The target was a MoaD/ThiS family protein from Actinomycetota: MNVRVRVPTQLRDLVAGASVIEVSVGSASDRVTTVATVLDALATQHPALERRIREEQGQTRPHVNVFVGSDNVRDRDGPATPVHASEELSIIPAVSGG

The starting antibody Fv, with heavy (HC) and light (LC) chains each numbered sequentially, was: VH: DVQLQESGPSLVKPSQTLSLTCSVTGDSVTSNHWSWIRKFPGNRLEYMGYVFSSGLTTYNPSLKSRISITRDTSKNQYYLDLNSVTTEDTATYYCANYYGHYWGQGTLVTVSA VL: DIVLTQSPATLSVTPGNSVSLSCRASQSVLDDLHWYQQKSHESPRLLIKFANRLLSGIPSRFSGSGSGTDFTLSINSVETEDFGMYFCQQAFSWPLTFGGGTKLEIK

The two are predicted to dock like this:
């Protein structure tokens, strides 16, 4: 299945300027996956982007939020949060200049 | 805290399968992303492949038809199988986490008749 | 594959002097260039991530610079424990690749 991942402006250079990328996950027959599985697949397909999202123990960086639709995964099952084929995963970093 | 240790044979004959084990302590094998990396004579390093926390595997295209990386969660270990080895597979083999913060000590494997 | 070319292959230095090690990428890797040290009979040790970010516990005499295709690892006032191999590694594109290494040895 392909999962759409929305890339914030600050990270688009890591994916050749794209605002949305498609990440191949599992088999063509799959209809649902998890946030963890999408991020693992991202590590292979767009390793530069993945390294800005996760850190040395494999956890999401404190200043990076991951959304499935409008839901922050920190308010759901974290990395185990389901992602359906019709949904979009969004990477939203905190404003560094804040 | 996180420690990695390679184990397996030091000598393998051509055409056989090279099988190595990485024992993980201080972390669960399912809580990190784990790799196999090798260093050839002459100091060339090569990323062989990864197994991620989800169980997803990714292999270097140069090895894809010969390599398999697997896990055993009950033993807290992950494994390398490299099929059909030749003398060009002689190298020091390392287990490491994907991000490069933790490495095993390395194990020399010689492929020789 | 992205090829990383390190130069020089061998660098001889008297302790106390400063050195710079070069890593050149075959295409831009932005800042996804990382530096490892490997001493004799040891495993690699990550020194610098993202071109210029020193890991905790690494001496401040180590620093990194560069972006895109040209990167430098600098060691101010080399100490005897610094001798060994140094590798750059890119994490911009799969497969992840290493440079051929620079051997830092006593003059």
């Amino acid at each position: 299945m392909n999962v759409r991942v929305r890339v914030p402006t600050q990270l688009r250079d890591l994916v050749a300027g794209a605002s949305v990328i498609e990440v191949s996950v599992g088999s063509a027959s799959d209809r649902v996956t998890t946030v963890a599985t999408v991020l693992d697949a991202l590590a292979t397909q767009h390793p530069a982007l993945e390294r800005r999202i996760r850190e040395e123990q494999g956890q999401t960086r404190p200043h990076v939020n991951v959304f499935v639709g409008s839901d922050n995964v920190r308010d759901r099952d974290g990395p185990a949060t389901p992602v359906h084929a019709s949904e979009e995963l969004s990477i939203i970093p905190a404003v560094s200049g804040g | 805290d996180v420690q990695l240790q390679e184990s397996g044979p030091s000598l393998v004959k051509p055409s056989q399968t090279l099988s190595l084990t990485c024992s993980v302590t201080g972390d669960s094998v399912t809580s990190n992303h784990w790799s196999w990396i090798r260093k050839f004579p002459g100091n060339r390093l090569e990323y062989m492949g990864y197994v991620f926390s989800s169980g997803l595997t990714t292999y270097n295209p140069s090895l894809k038809s010969r390599i398999s990386i697997t896990r055993d969660t009950s033993k807290n270990q992950y494994y390398l199988d490299l099929n059909s080895v030749t003398t060009e597979d002689t190298a020091t083999y390392y287990c490491a986490n994907y991000y490069g913060h933790y490495w095993g000590q390395g194990t020399l494997v010689t492929v020789s008749a | 594959d992205i090829v990383l070319t390190q130069s020089p292959a061998t660098l001889s230095v008297t302790p106390g002097n400063s050195v710079s090690l070069s890593c050149r990428a075959s295409q831009s890797v932005l800042d996804d260039l990382h530096w490892y040290q490997q001493k004799s009979h040891e495993s690699p040790r990550l020194l610098i991530k993202f071109a210029n970010r020193l890991l905790s516990g690494i001496p401040s005499r180590f620093s990194g610079s560069g972006s895109g295709t040209d990167f430098t690892l600098s060691i101010n006032s080399v100490e005897t424990e610094d001798f060994g191999m140094y590798f750059c590694q890119q994490a911009f594109s799969w497969p992840l690749t290493f440079g051929g290494g620079t051997k830092l040895e006593i003059k």

All structures and binding effects were predictions drawn from computed interfaces, not measurements.

## Mutant 1

The likely effect of HC Y98R, HC Y99N and LC W94F was weaker predicted binding. HC Tyr98 had hydrogen-bonded to the target's Ala43 backbone and HC Tyr99 to its Glu50, while LC Trp94 lay against its Thr44. The mutant could not be placed reliably, so the loss of aromatic surface was only a plausible cause.

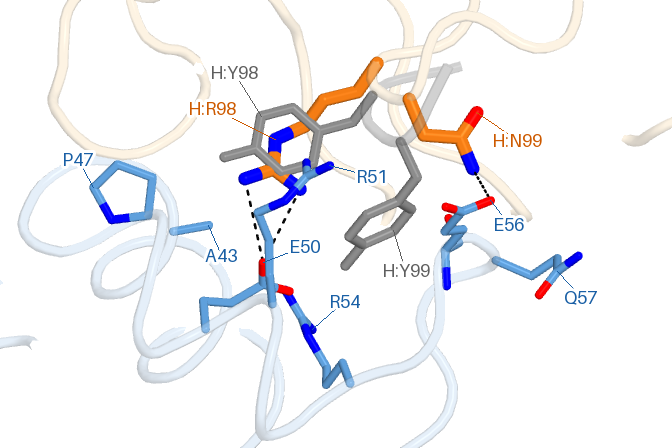
HC Y98R and Y99N near target Ala43, Glu50 and Glu56, with old side chains gray, new ones orange and target residues blue. Here and below, any dashes link polar atoms that lie close in one sampled model; the text goes by what most predictions agree on, which may be fewer bonds.

## Mutant 2

In the prediction, LC L30Y with LC K49Y seemed to hurt binding badly. LC Leu30 had rested on target Asp13 and Leu14, whereas LC Lys49, in the framework, had no steady partner. Without a dependable model of the complex, neither tyrosine could be singled out.

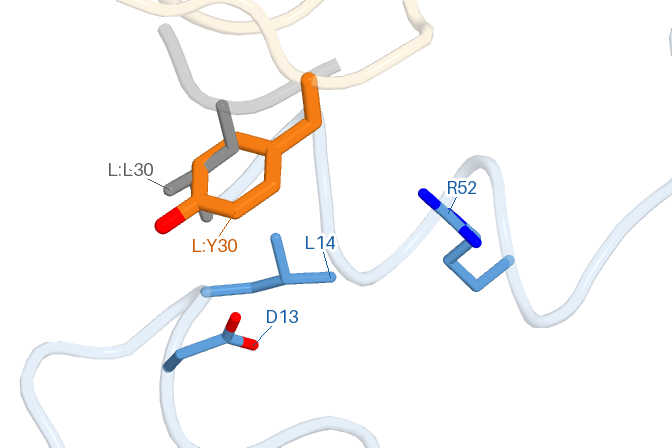
LC L30Y beside target Asp13, Leu14 and Arg52.

## Mutant 3

Binding was computed for HC L56F, HC Y98R and LC D32N, which together helped. In CDR-H3, Arg98 exchanged the tyrosine's contacts with target Ala43 and Arg51 for a salt bridge to target Glu50. HC Phe56 covered target Asp40 and Ala41 as leucine had, while LC Asn32 loosened contact with target Ala48. Elsewhere, LC Lys49 gained a salt bridge to target Glu56. The new charge pairs may have outweighed the hydrogen bonds lost, and this mutant became the parent.

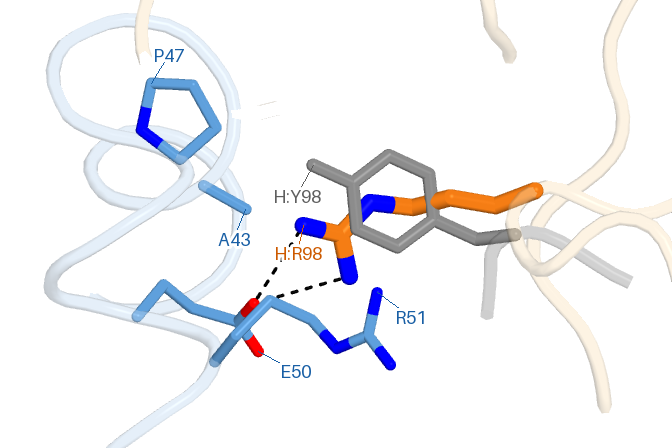
HC Y98R among target Ala43, Pro47, Glu50 and Arg51.

## Mutant 4

As modelled, HC F52Y, HC F56Y and LC S93T appeared to compromise binding severely. The two CDR-H2 phenylalanines had covered Asp40, Ala41 and Ala43 on a target helix, while LC Ser93 only grazed target Pro47. Burying new hydroxyl groups may have been costly, but no trustworthy structure emerged to show it.

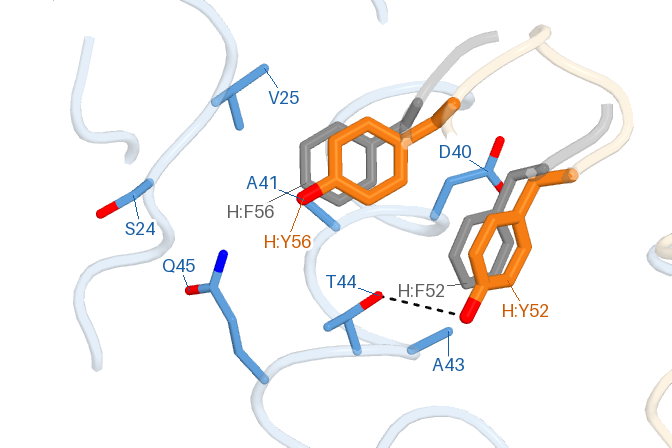
HC F52Y and F56Y near target Asp40, Ala41, Ala43 and Thr44.

## Mutant 5

The computed verdict on LC L30F with LC R53T was improved binding. LC Phe30 met target Asp13 and Leu14 as leucine had, but offered a broader nonpolar face. LC position 53 made no steady contact in either form, although removing its positive charge may have eased the approach of target Arg51, which gained a salt bridge with LC Asp31 and a hydrogen bond with LC Asn32. Both changes were kept.

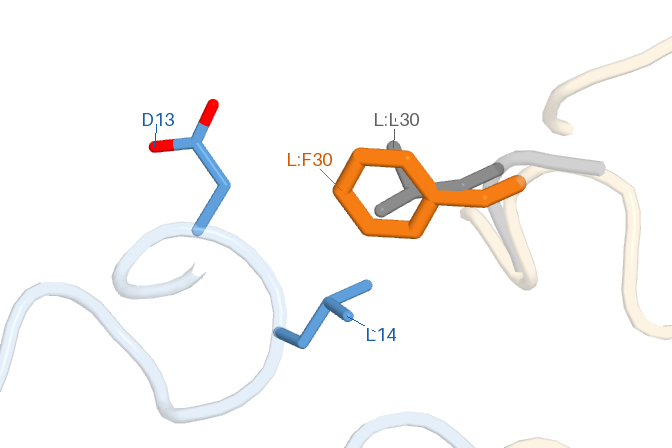
LC L30F beside target Asp13 and Leu14.

## Mutant 6

When HC S54Y and LC F92Y were made in this parent, predicted binding went down. The small HC Ser54 had hydrogen-bonded to target Asp40; tyrosine gave up that bond and lay against target Ala36. LC Tyr92 still reached target Ala48 but lost target Leu14. Either loss could have mattered.

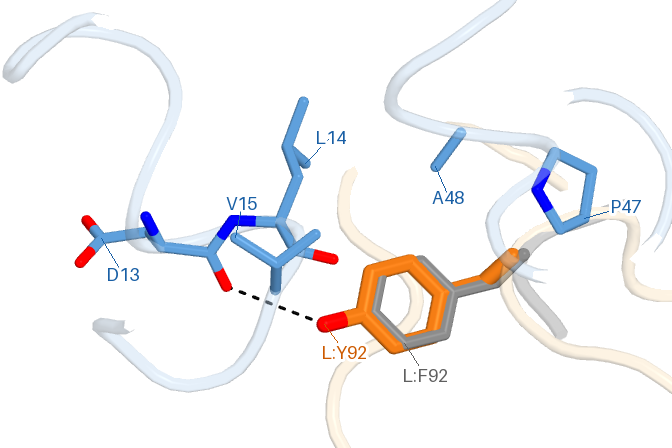
LC F92Y near target Leu14, Pro47 and Ala48.

## Mutant 7

The expected effect of LC L96Y was stronger binding. Leucine at this CDR-L3 position had only brushed target Pro47, whereas tyrosine settled against it. Aromatic faces pair well with proline rings, which probably explained the gain. The change was carried forward.

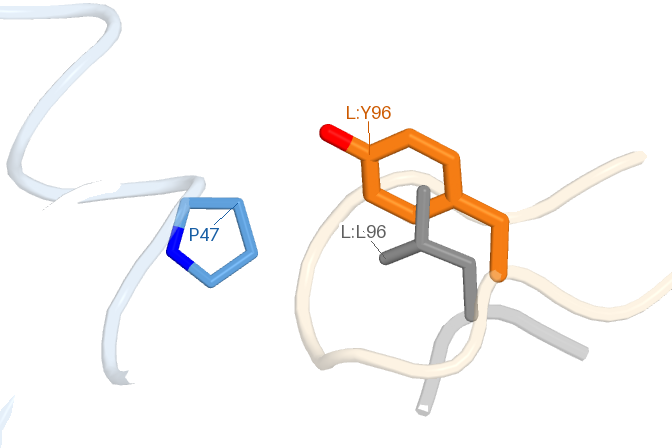
LC L96Y beside target Pro47.

## Mutant 8

The reversion LC F30L seemed to hurt modelled binding. Leucine lost target Asp13 and scarcely reached target Leu14, which also lost contact with LC Phe92. This single change suggested that the larger ring was valuable in its own right.

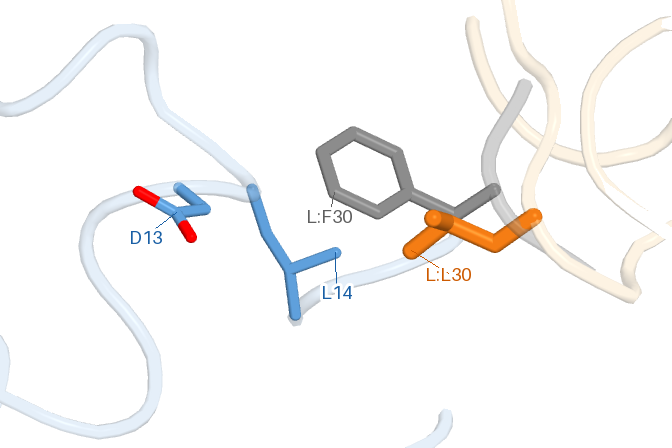
LC F30L beside target Asp13 and Leu14.

## Mutant 9

Binding was predicted for HC F56R with HC R98K, which hurt it greatly. HC Phe56 had spanned target Thr37, Asp40 and Ala41, and HC Arg98 had paired with target Glu50. Arginine may have replaced the ring poorly, and lysine lacks arginine's forked bonding group, but the mutant's placement was too uncertain to test either idea.

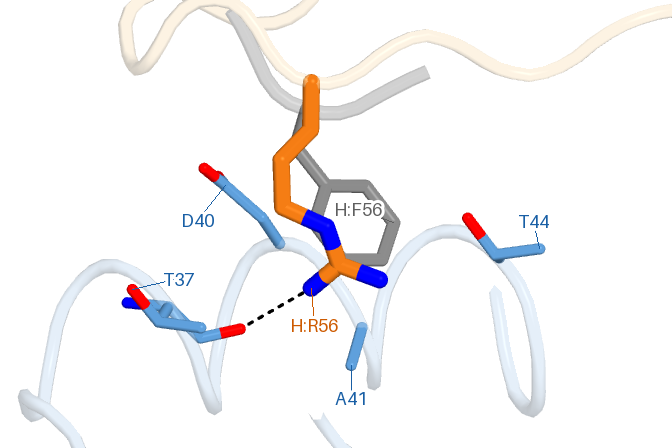
HC F56R near target Thr37, Asp40, Ala41 and Thr44.

## Mutant 10

According to the calculation, LC Y96W appeared to weaken binding sharply. No reliable bound arrangement was found. Since tyrosine had improved on leucine against target Pro47, the site probably had room for one ring but not the bulkier indole.

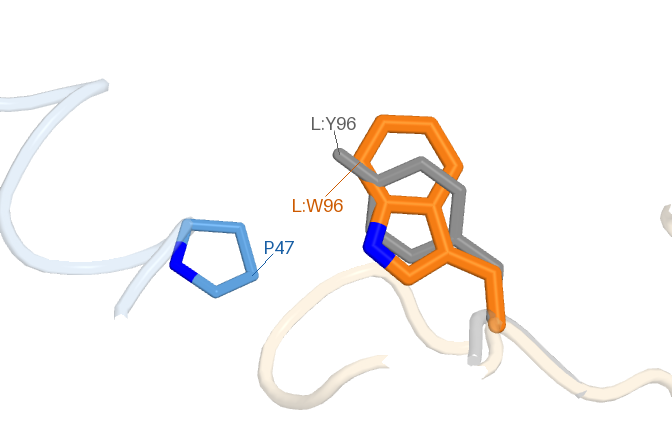
LC Y96W laid onto the parent's pose beside target Pro47.

## Mutant 11

The predicted verdict on HC F56P was greatly reduced binding. Proline removed the aromatic ring that had covered target Thr37, Asp40 and Ala41, and its constrained backbone may have distorted CDR-H2. The complex could not be modelled with confidence.

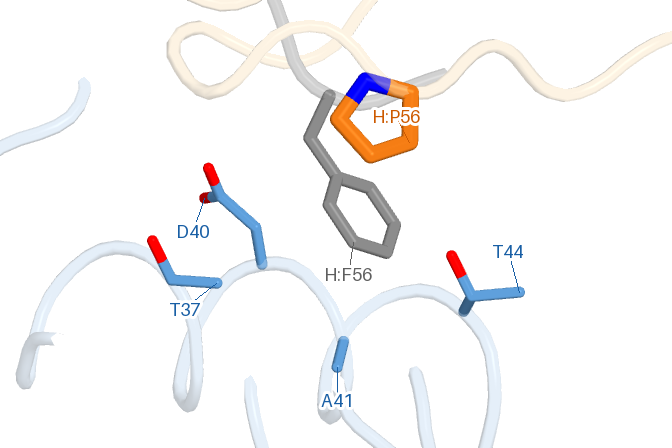
HC F56P near target Thr37, Asp40 and Ala41.

## Mutant 12

With LC N32D and LC F50W, computed binding went up. Restoring LC Asp32 replaced a hydrogen bond to target Arg51 with salt bridges to target Arg51 and Arg52. LC Trp50 preserved the packing against that same Arg51 and added a hydrogen bond to target Glu56, which phenylalanine's ring could not donate. Either change may have contributed, and both entered the parent.

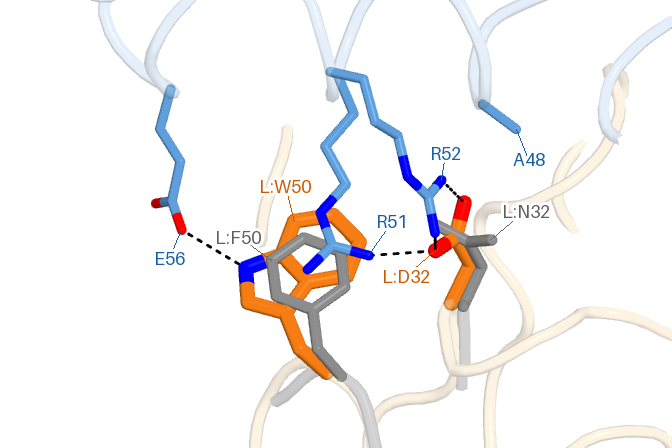
LC N32D and F50W among target Ala48, Arg51, Arg52 and Glu56.

## Mutant 13

The predicted effect of LC D32Y with LC K49D was much weaker binding. LC Tyr32 made packing contacts and hydrogen bonds but surrendered the salt bridges to target Arg51 and Arg52. Reversing the charge of LC Lys49 also broke its bridge to target Glu56. The added contacts apparently could not replace complementary charges.

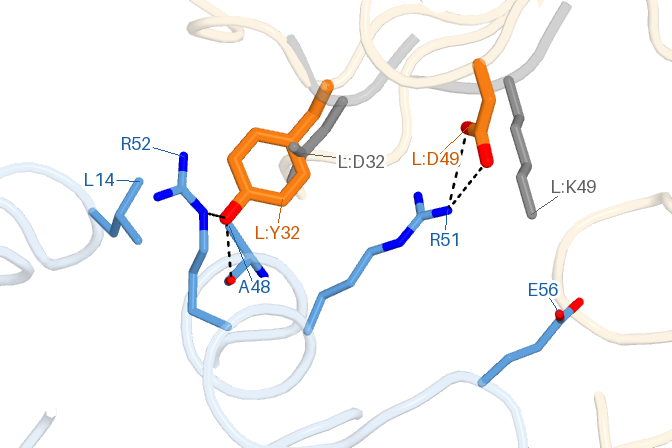
LC D32Y and K49D near target Arg51, Arg52 and Glu56.

## Mutant 14

Together, LC W50E, W94V and Y96H seemed to hurt predicted binding severely. LC Glu50 put a negative charge beside target Glu56, probably turning a hydrogen-bonded contact into a repulsive one. LC His96 only skimmed target Pro47, although LC Val94 reached both that proline and target Thr44.

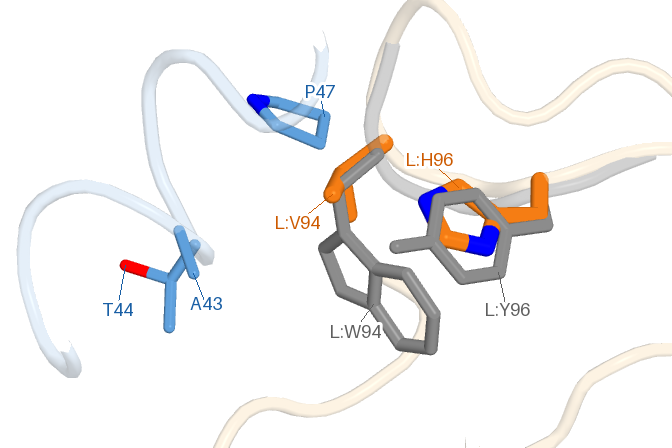
LC W94V and Y96H near target Ala43, Thr44 and Pro47.

## Mutant 15

Binding was modelled for HC N32Q, LC W50Q and LC Y96I, which harmed it greatly. None of the new side chains held a steady target contact. HC Asn32 had only grazed target Gln57, so the likelier causes were the lost contacts of LC Trp50 with target Arg51 and Glu56, and of LC Tyr96 with target Pro47.

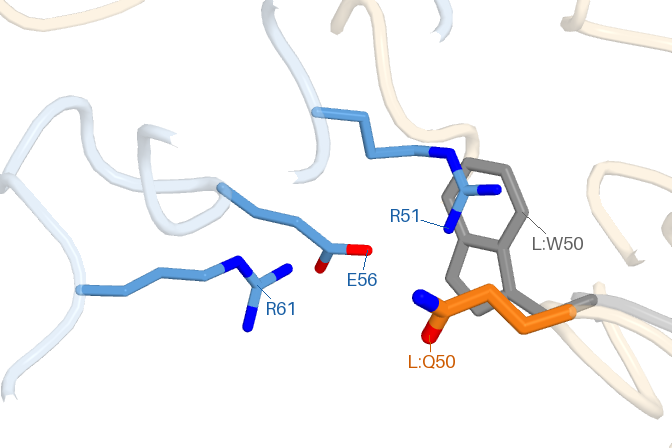
LC W50Q near target Arg51, Glu56 and Arg61.

## Mutant 16

In the model, HC Y99K appeared to compromise binding heavily. Lysine lay against target Glu56 as tyrosine had, but formed no salt bridge. Meanwhile HC Arg98 lost its bridge to target Glu50, and HC Thr58 and LC Trp50 lost their hydrogen bonds. A second positive charge beside HC Arg98 may have unsettled the loop.

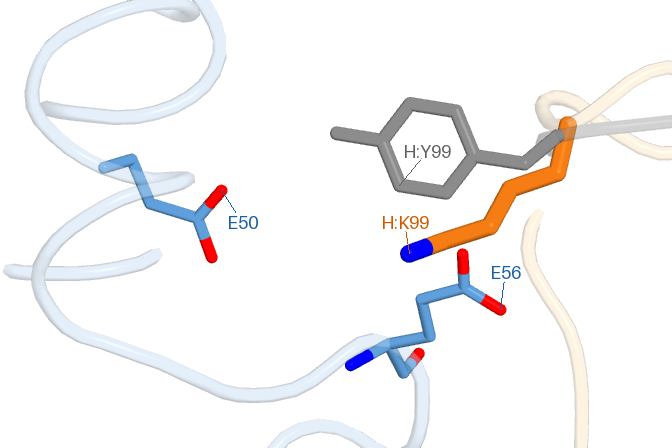
HC Y99K beside target Glu50 and Glu56.

## Lessons from the interface

The best design was mutant 12, with a confidently modelled interface and far better predicted binding than the start. It carried HC L56F and Y98R with LC L30F, F50W, R53T and L96Y: VH: DVQLQESGPSLVKPSQTLSLTCSVTGDSVTSNHWSWIRKFPGNRLEYMGYVFSSGFTTYNPSLKSRISITRDTSKNQYYLDLNSVTTEDTATYYCANRYGHYWGQGTLVTVSA VL: DIVLTQSPATLSVTPGNSVSLSCRASQSVFDDLHWYQQKSHESPRLLIKWANTLLSGIPSRFSGSGSGTDFTLSINSVETEDFGMYFCQQAFSWPYTFGGGTKLEIK

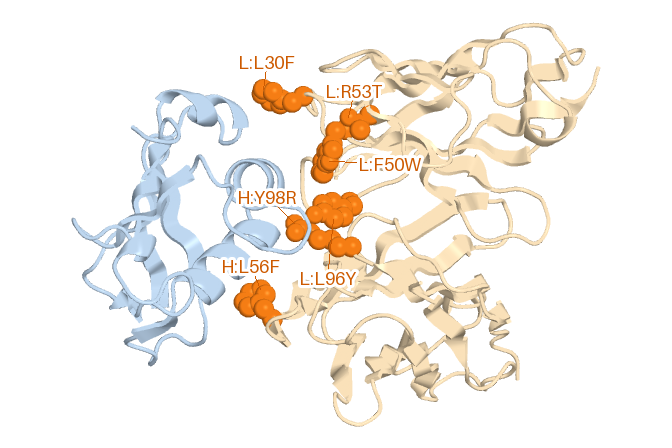
The final complex, with the target pale blue, the binder pale orange and side chains that differ from the start as orange spheres.

The predictions favored complementary charges: LC Asp31 and Asp32 facing target Arg51 and Arg52, HC Arg98 facing target Glu50, and LC Lys49 facing target Glu56. Around these they favored fitted aromatic rings, with HC Phe52 and Phe56 on the target's Asp40 helix, LC Phe30 on its Leu14, LC Tyr96 on its Pro47, LC Trp50 on its Arg51 and HC Tyr99 on its Glu56. The small hydroxyl side chains of HC Ser54 and Thr58 supplied hydrogen bonds to target Asp40 and Thr44.

The clearest changes to avoid, each predicted to be harmful alone, were proline at HC 56, lysine at HC 99, leucine at LC 30 and tryptophan at LC 96. Combined changes also argued, less directly, against adding hydroxyls to the contacting phenylalanines or placing acidic side chains near target Glu56.